The starting design is a 91-residue minibinder that lays two helices against a mostly helical patch of its target, nucleoside 2-deoxyribosyltransferase.

Target sequence: MTIIYIAGPMSGIKDHNRPLFNMVAAELTEQGHSVLNPATLPDGLSQGQYMQICLPMVPVAHELVMLPGWEQSEGAYIEFLLAKKSGKTIRDLSGRVLHQGNQGEGNE

Starting binder: SNETEEERRRREEGELRVYMISGALHWLLVQIRALEAAGDDSAEVVRTIANLKDIASELLPRMERIIADQNVDRDKFYEAYDLYALVEVLQ

Predicted starting complex, target first:
Amino acid sequence: MTIIYIAGPMSGIKDHNRPLFNMVAAELTEQGHSVLNPATLPDGLSQGQYMQICLPMVPVAHELVMLPGWEQSEGAYIEFLLAKKSGKTIRDLSGRVLHQGNQGEGNE
Amino acid sequence: SNETEEERRRREEGELRVYMISGALHWLLVQIRALEAAGDDSAEVVRTIANLKDIASELLPRMERIIADQNVDRDKFYEAYDLYALVEVLQ
Repeated sequence: MTIIYIAGPMSGIKDHNRPLFNMVAAELTEQGHSVLNPATLPDGLSQGQYMQICLPMVPVAHELVMLPGWEQSEGAYIEFLLAKKSGKTIRDLSGRVLHQGNQGEGNE
Repeated sequence: SNETEEERRRREEGELRVYMISGALHWLLVQIRALEAAGDDSAEVVRTIANLKDIASELLPRMERIIADQNVDRDKFYEAYDLYALVEVLQ
């Protein structure tokens, strides 16, 4: 079991891209992973509040999955930087490894 | 203000971007302060502080470029997110 954080663009997309986040979360859960899904947060938060809530999830995760368009999303890019410097494995939706993380002894 | 509608729209777009980065920078400041205050000299903690400072050092000039390019009120965000203190921590 691996804890996976889903990162990707939300602002400027229909329904804050929640359908894609939720679909990916469901697939990862079905594979036996624990998923930290920012799309579960309610509407009405400022973008700064989203960052203050979501950034701490990145170091909790073992891996990140980056949704399409993440390179142009300020929030997803910041999360990518934090994950990279925190030694997390980062992959895109196709499974391509964007950054190879540190080898852990277990998923604890 | 004598700002055109197009200038206002561009500035407001920039504010959303700066708001996002400022939130992240503030979080980084809080983490760095907490780790430095703990006084733990272990190699792992020292590396963690350095990594957090590296992220902040990358994000801060990115935010400054947005502020300049999209005519965002710098002091508004620096005051709201304690970014003057962050600059001191990074020196």

On the binder's first helix, Met20, Ala24 and Trp27 cover a hydrophobic stretch that includes target Met51, Leu55, Ile78 and Leu82, with Leu16, Arg17 and Tyr19 meeting polar residues nearby. On the second helix, Ile55 and Leu59 rest against target Leu81 and its neighbors, while polar side chains reach target Glu74, Tyr77 and Lys85. All structures and outcomes here come from a prediction model, with nothing measured in a lab. Each candidate is compared with its parent, the best design up to that point.

Binder Met20 lies against target Gln47, Met51, Glu74 and Gly75. What does Met20Thr do to the complex?

It is predicted to stabilize the complex greatly, and this candidate becomes the parent. Threonine keeps the contacts with target Met51 and Glu74 while withdrawing from Gln47 and Gly75. The space is probably tight, so a short side chain may let the helix settle more comfortably.

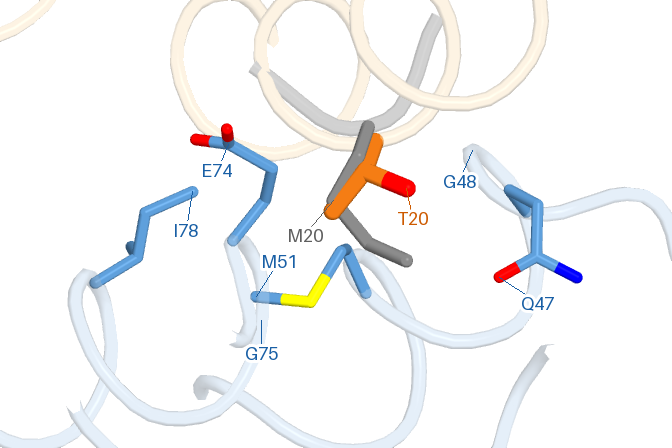
Met20Thr, with the old side chain in gray, the new one in orange, and target residues including Gln47, Met51, Glu74 and Gly75 in blue. The close-ups each come from a single predicted structure, whose polar contacts are dashed; the text follows the consensus of the predictions, so the two can differ.

Binder Gly23 only grazes target Gly48, Met51 and Gln52. How does Gly23Asn fare?

By the model, it is far less likely to bind. Asparagine presses on target Gly48 and forms a hydrogen bond with Gln52, but that bond apparently cannot repay the cost of fitting a side chain where the helices pass so close.

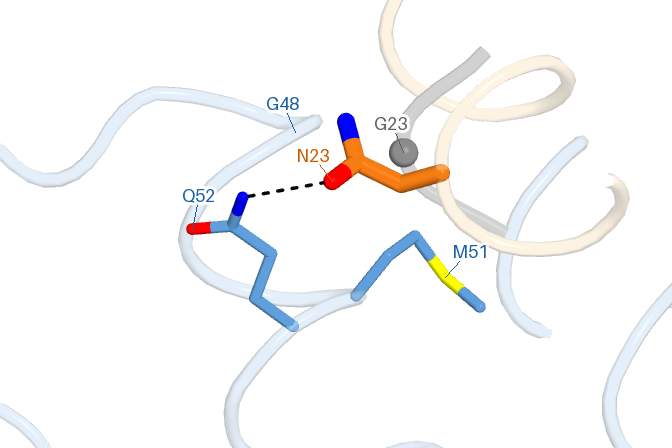
Gly23Asn beside target Gly48, Met51 and Gln52.

What follows from Leu16Met, where the binder's leucine makes only glancing contact with target Gln47?

Predicted stability is about the same, and the parent stays. Methionine lies more fully against Gln47, but a nonpolar contact with this polar residue seems to be worth little.

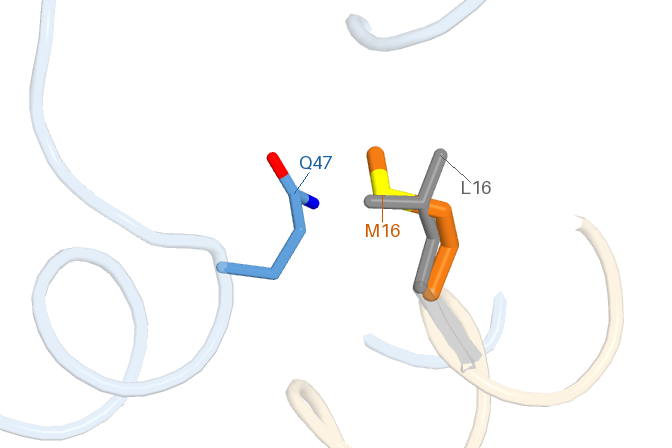
Leu16Met next to target Gln47.

Binder Arg17 rests on target Glu74 and forms a salt bridge with it. What is the effect of Arg17Ser?

The model finds this candidate about as likely to bind as the parent, which is kept. Serine still touches Glu74 without the salt bridge, and binder Ile21 now touches it too. The charge at 17 may be dispensable because binder Arg62 also pairs with that glutamate.

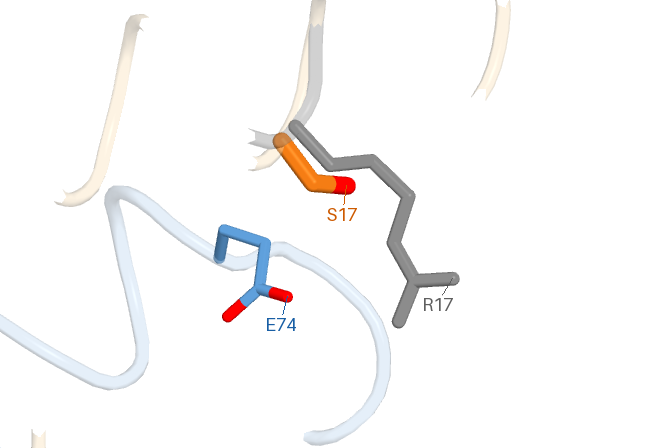
Arg17Ser with target Glu74.

The parent's Thr20 contacts target Met51 and Glu74. How does Thr20Gln compare?

It is predicted to destabilize the complex. Glutamine keeps both contacts and extends to target Gln47, as methionine did. Since glutamine and threonine are both polar, threonine's advantage probably lies in its compact shape.

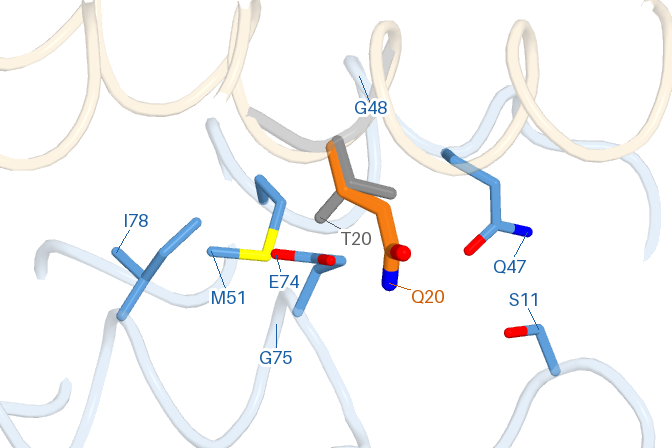
Thr20Gln among target Gln47, Met51, Glu74 and their neighbors.

Binder Ala24 sits against target Ile78. What happens with Ala24Phe?

The model rates binding as much less likely. The ring reaches target Leu55 as well as Ile78, and a few contacts appear elsewhere, but binder Thr20 loses target Met51, and binder Trp27 loses target Leu55 and Pro56. The phenylalanine seems to make room for itself by displacing well-placed neighbors.

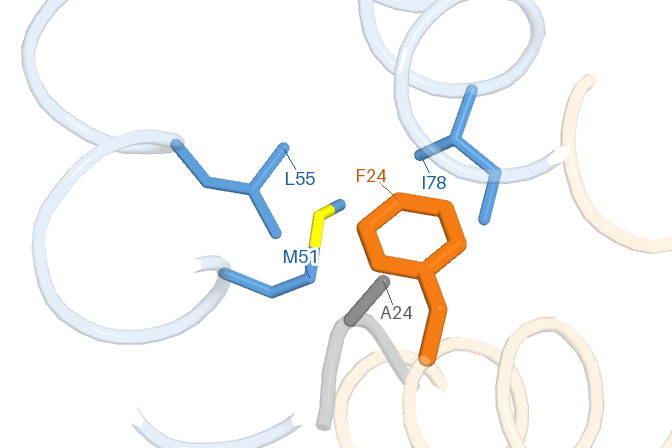
Ala24Phe with target Met51, Leu55 and Ile78.

Arg17Gln puts a neutral amide in place of the binder arginine that pairs with target Glu74. Does the prediction move?

Modelled stability is essentially unchanged, so arginine stays. Glutamine and binder Ile21 both touch Glu74, while binder Leu59 and Arg62 slip off target Leu81 and Tyr77, respectively. As with serine, the salt bridge from position 17 appears optional.

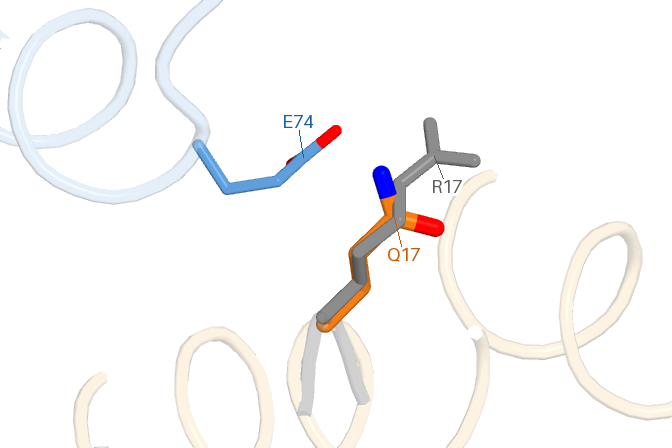
Arg17Gln beside target Glu74.

On the second helix, binder Leu52 just brushes target Leu82. What does Leu52Thr do?

The mutation is predicted to destabilize the complex. Threonine makes no lasting contact with the target, and losing so faint a touch hardly explains the result. Leucine may help support the binder's own fold, a job less suited to a polar residue that favors helices less.

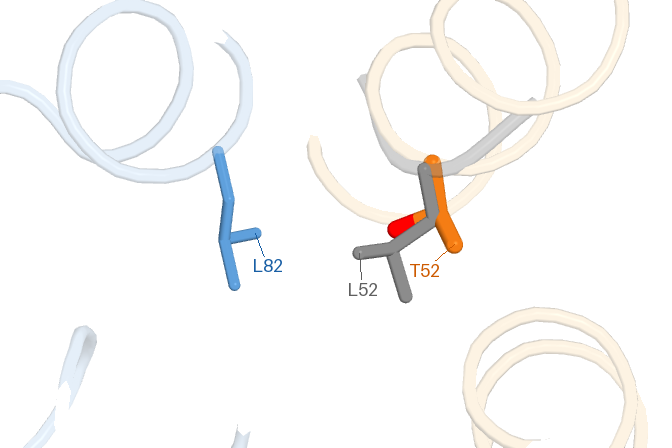
Leu52Thr near target Leu82.

Binder Ile55 nestles against target Leu81, Leu82 and Lys85. What comes of Ile55Val, which shortens it by one carbon?

This candidate is less likely to bind, by the model. Valine touches the same residues, and binder Ile21 gains a contact with target Ile78, so the contacts offer no clear cause. A looser fit in this particular parent is one possibility.

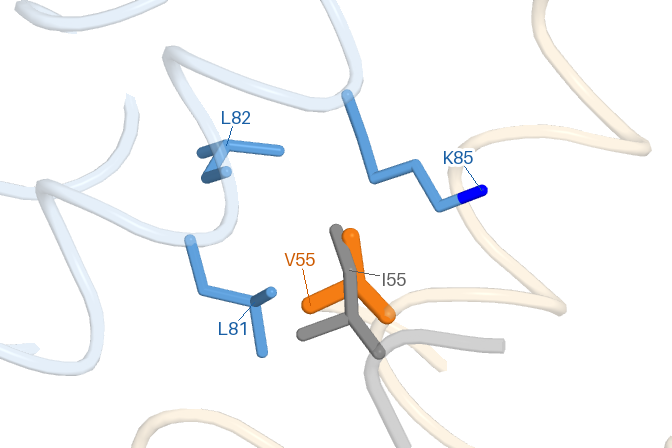
Ile55Val against target Leu81, Leu82 and Lys85.

Ser1, in the loop at the binder's N-terminus, has no persistent contact with the target. How does Ser1His fare?

It leaves predicted stability about where it was and is not carried forward. Histidine finds no regular partner either, presumably because this end of the chain lies away from the interface.

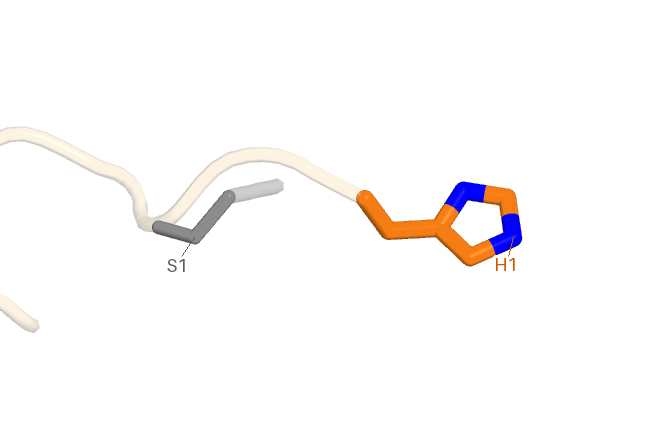
Ser1His, with the old binder overlaid on the new pose and no target residue near enough to draw.

Binder Asn51 leans on target Lys85 and forms a hydrogen bond with its backbone. What is the result of Asn51Leu?

It is predicted to destabilize the complex. Leucine is similar in size and still lies against Lys85, but its side chain cannot form a hydrogen bond. The amide's link to the backbone probably helps fix this end of the second helix in place.

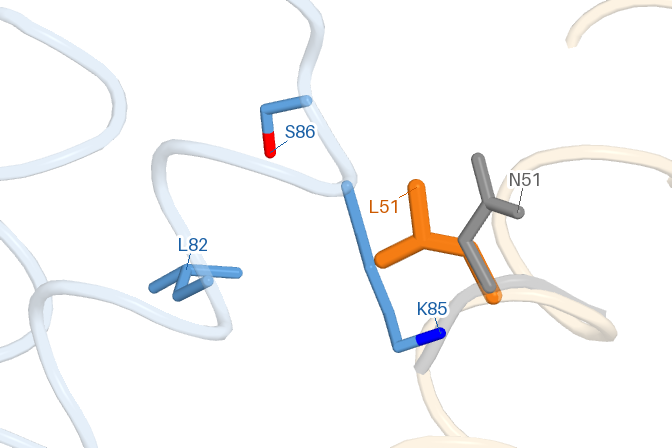
Asn51Leu with target Leu82, Lys85 and Ser86.

Gly23Gln places a long, flexible side chain where the binder's glycine skims target Gly48, Met51 and Gln52. How does the complex respond?

The model predicts strong destabilization. Glutamine lies against target Gly48, as binder Tyr19 now does, and lacks the hydrogen bond that asparagine made. With both amides faring so poorly, the likeliest reading is that this position has very little room.

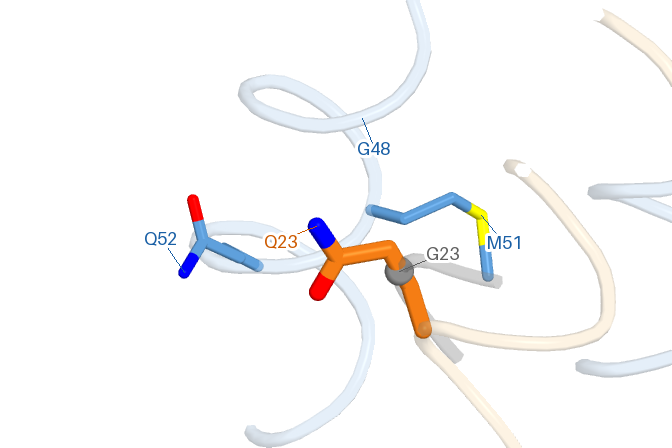
Gly23Gln facing target Gly48, Met51 and Gln52.

Binder Trp27 spans target Leu55, Pro56 and Leu82. What does Trp27Tyr, an exchange of one aromatic for another, do?

It makes binding less likely in the model. Tyrosine holds on to Leu55 and Pro56 but loses Leu82, and binder Leu59 comes away from target Leu81. The smaller ring seems unable to bridge the two target helices as the indole does.

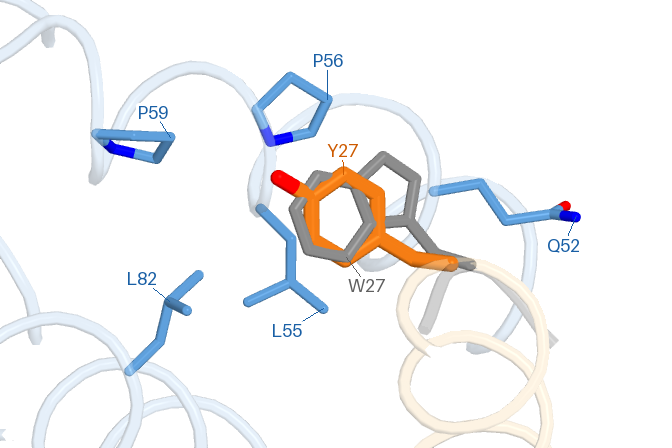
Trp27Tyr with target residues including Leu55, Pro56 and Leu82.

Thr20Phe sets an aromatic ring where the binder's threonine meets target Met51 and Glu74. Which way does the prediction go?

The mutation is predicted to destabilize the complex severely. Phenylalanine adds target Gln47 and Gly75, reproducing the contacts of the original methionine, and binder Tyr81 reaches target Gly48. Every larger residue tried here touches more of the target than threonine yet ranks lower, which suggests crowding. The two that reach Gly75 fare worst.

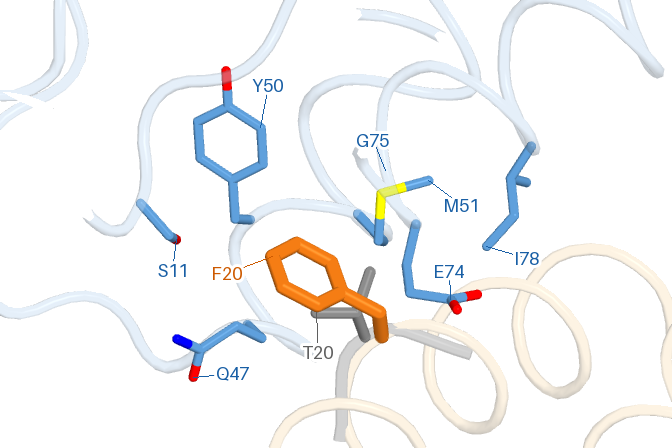
Thr20Phe amid target Gln47, Met51, Glu74, Gly75 and nearby residues.

Binder Tyr19 forms a hydrogen bond with target Ser46 in the starting design, but in the parent it only lightly touches target Gln47 and Gly48. What does Tyr19Glu bring?

It is predicted to stabilize the complex, and Tyr19Glu/Met20Thr becomes the parent. Glutamate rests on target Gln47 without forming a salt bridge. Binder Leu16, Ile21 and Tyr81 also gain contacts with target Gln47, Ile78 and Gly48, respectively. The benefit may owe more to closer seating once the ring is gone than to the new charge.

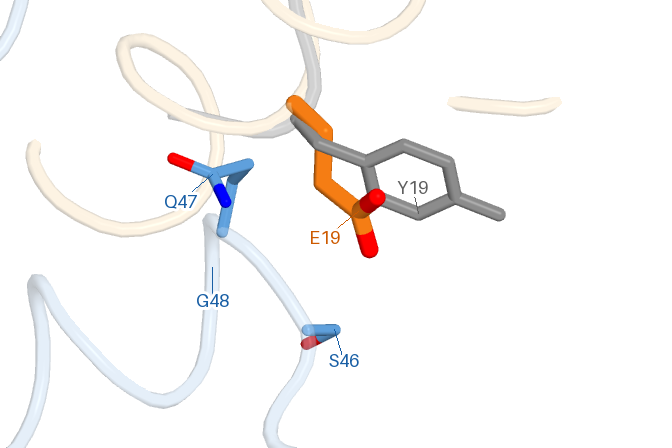
Tyr19Glu beside target Ser46, Gln47 and Gly48.

In this parent, binder Trp27 still covers target Leu55, Pro56 and Leu82. How does Trp27Leu compare?

It is far less likely to bind, according to the model. Like tyrosine, leucine keeps Leu55 and Pro56 but misses Leu82, and here binder Ile55 also loses target Leu81. Being hydrophobic appears insufficient without the breadth of tryptophan.

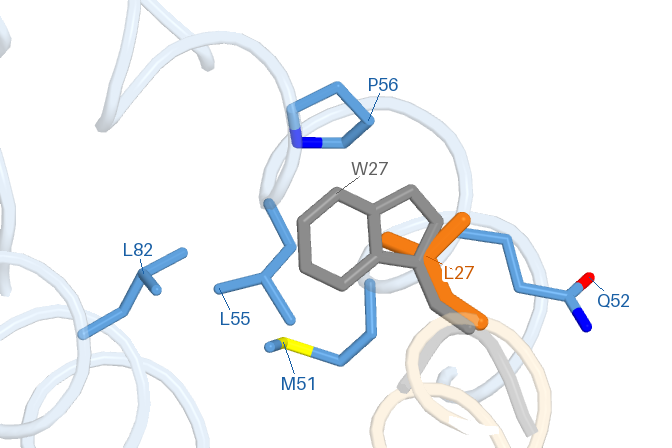
Trp27Leu with target Leu55, Pro56, Leu82 and their neighbors.

Binder Ile55 continues to touch target Leu81, Leu82 and Lys85. What does Ile55Val do now that the binder carries Glu19?

Predicted stability is about level with the parent, which is retained. Valine preserves the same contacts, and binder Asp54 settles against target Lys85. That may offset the smaller side chain, though the contacts do not establish why the same mutation costs something in one parent and little or nothing in another.

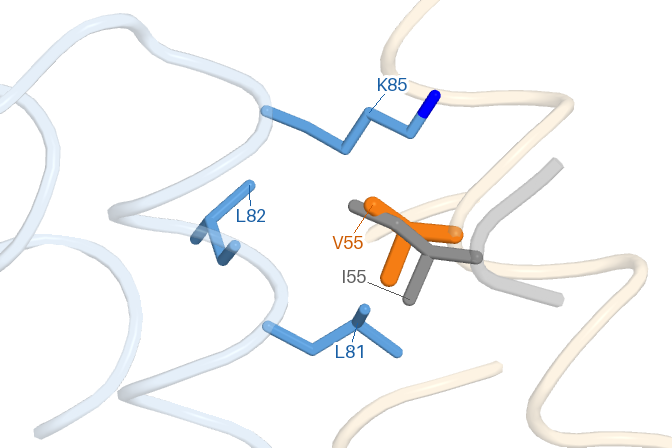
Ile55Val in the Glu19 parent, with target Leu81, Leu82 and Lys85.

The best design overall is Tyr19Glu/Met20Thr. By the model, it is far more likely to bind than the starting design, and its interface is predicted with confidence.

Final binder: SNETEEERRRREEGELRVETISGALHWLLVQIRALEAAGDDSAEVVRTIANLKDIASELLPRMERIIADQNVDRDKFYEAYDLYALVEVLQ

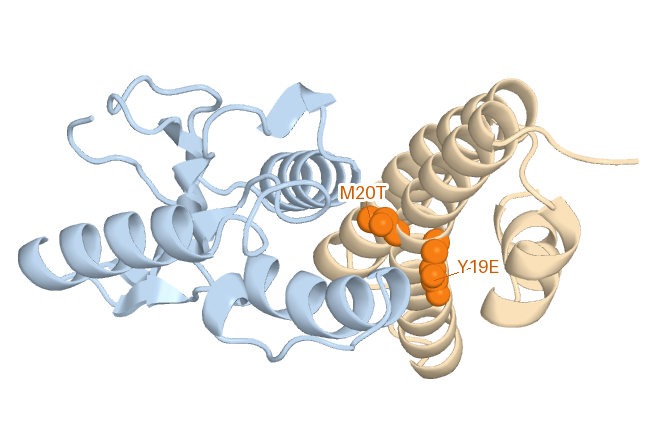
The whole final complex, with the target in pale blue, the binder in pale orange, and the side chains of binder Glu19 and Thr20 as orange spheres.

Against this target, the predictions favor a first helix that stays small where it passes closest: threonine at binder position 20 against target Met51 and Glu74, glycine at 23 opposite target Gly48, and alanine at 24 on target Ile78. Bulk belongs at 27, where tryptophan reaches from target Leu55 and Pro56 across to Leu82. At 19, glutamate is preferred to tyrosine.

On the second helix, the predictions favor keeping leucine at 52, asparagine at 51 for its hydrogen bond to the backbone of target Lys85, and isoleucine at 55, where valine is tolerated only in the Glu19 parent. Binder Leu59 adds hydrophobic contact, while Asp54, Glu58 and Arg62 pair with target Lys85, Tyr77 and Glu74, respectively, though no candidate tests their worth. Binder positions 1, 16 and 17 accept the mutations tried. The changes to avoid, by these predictions, are larger side chains at 20, 23 or 24, even when they add contacts, and smaller ones at 27.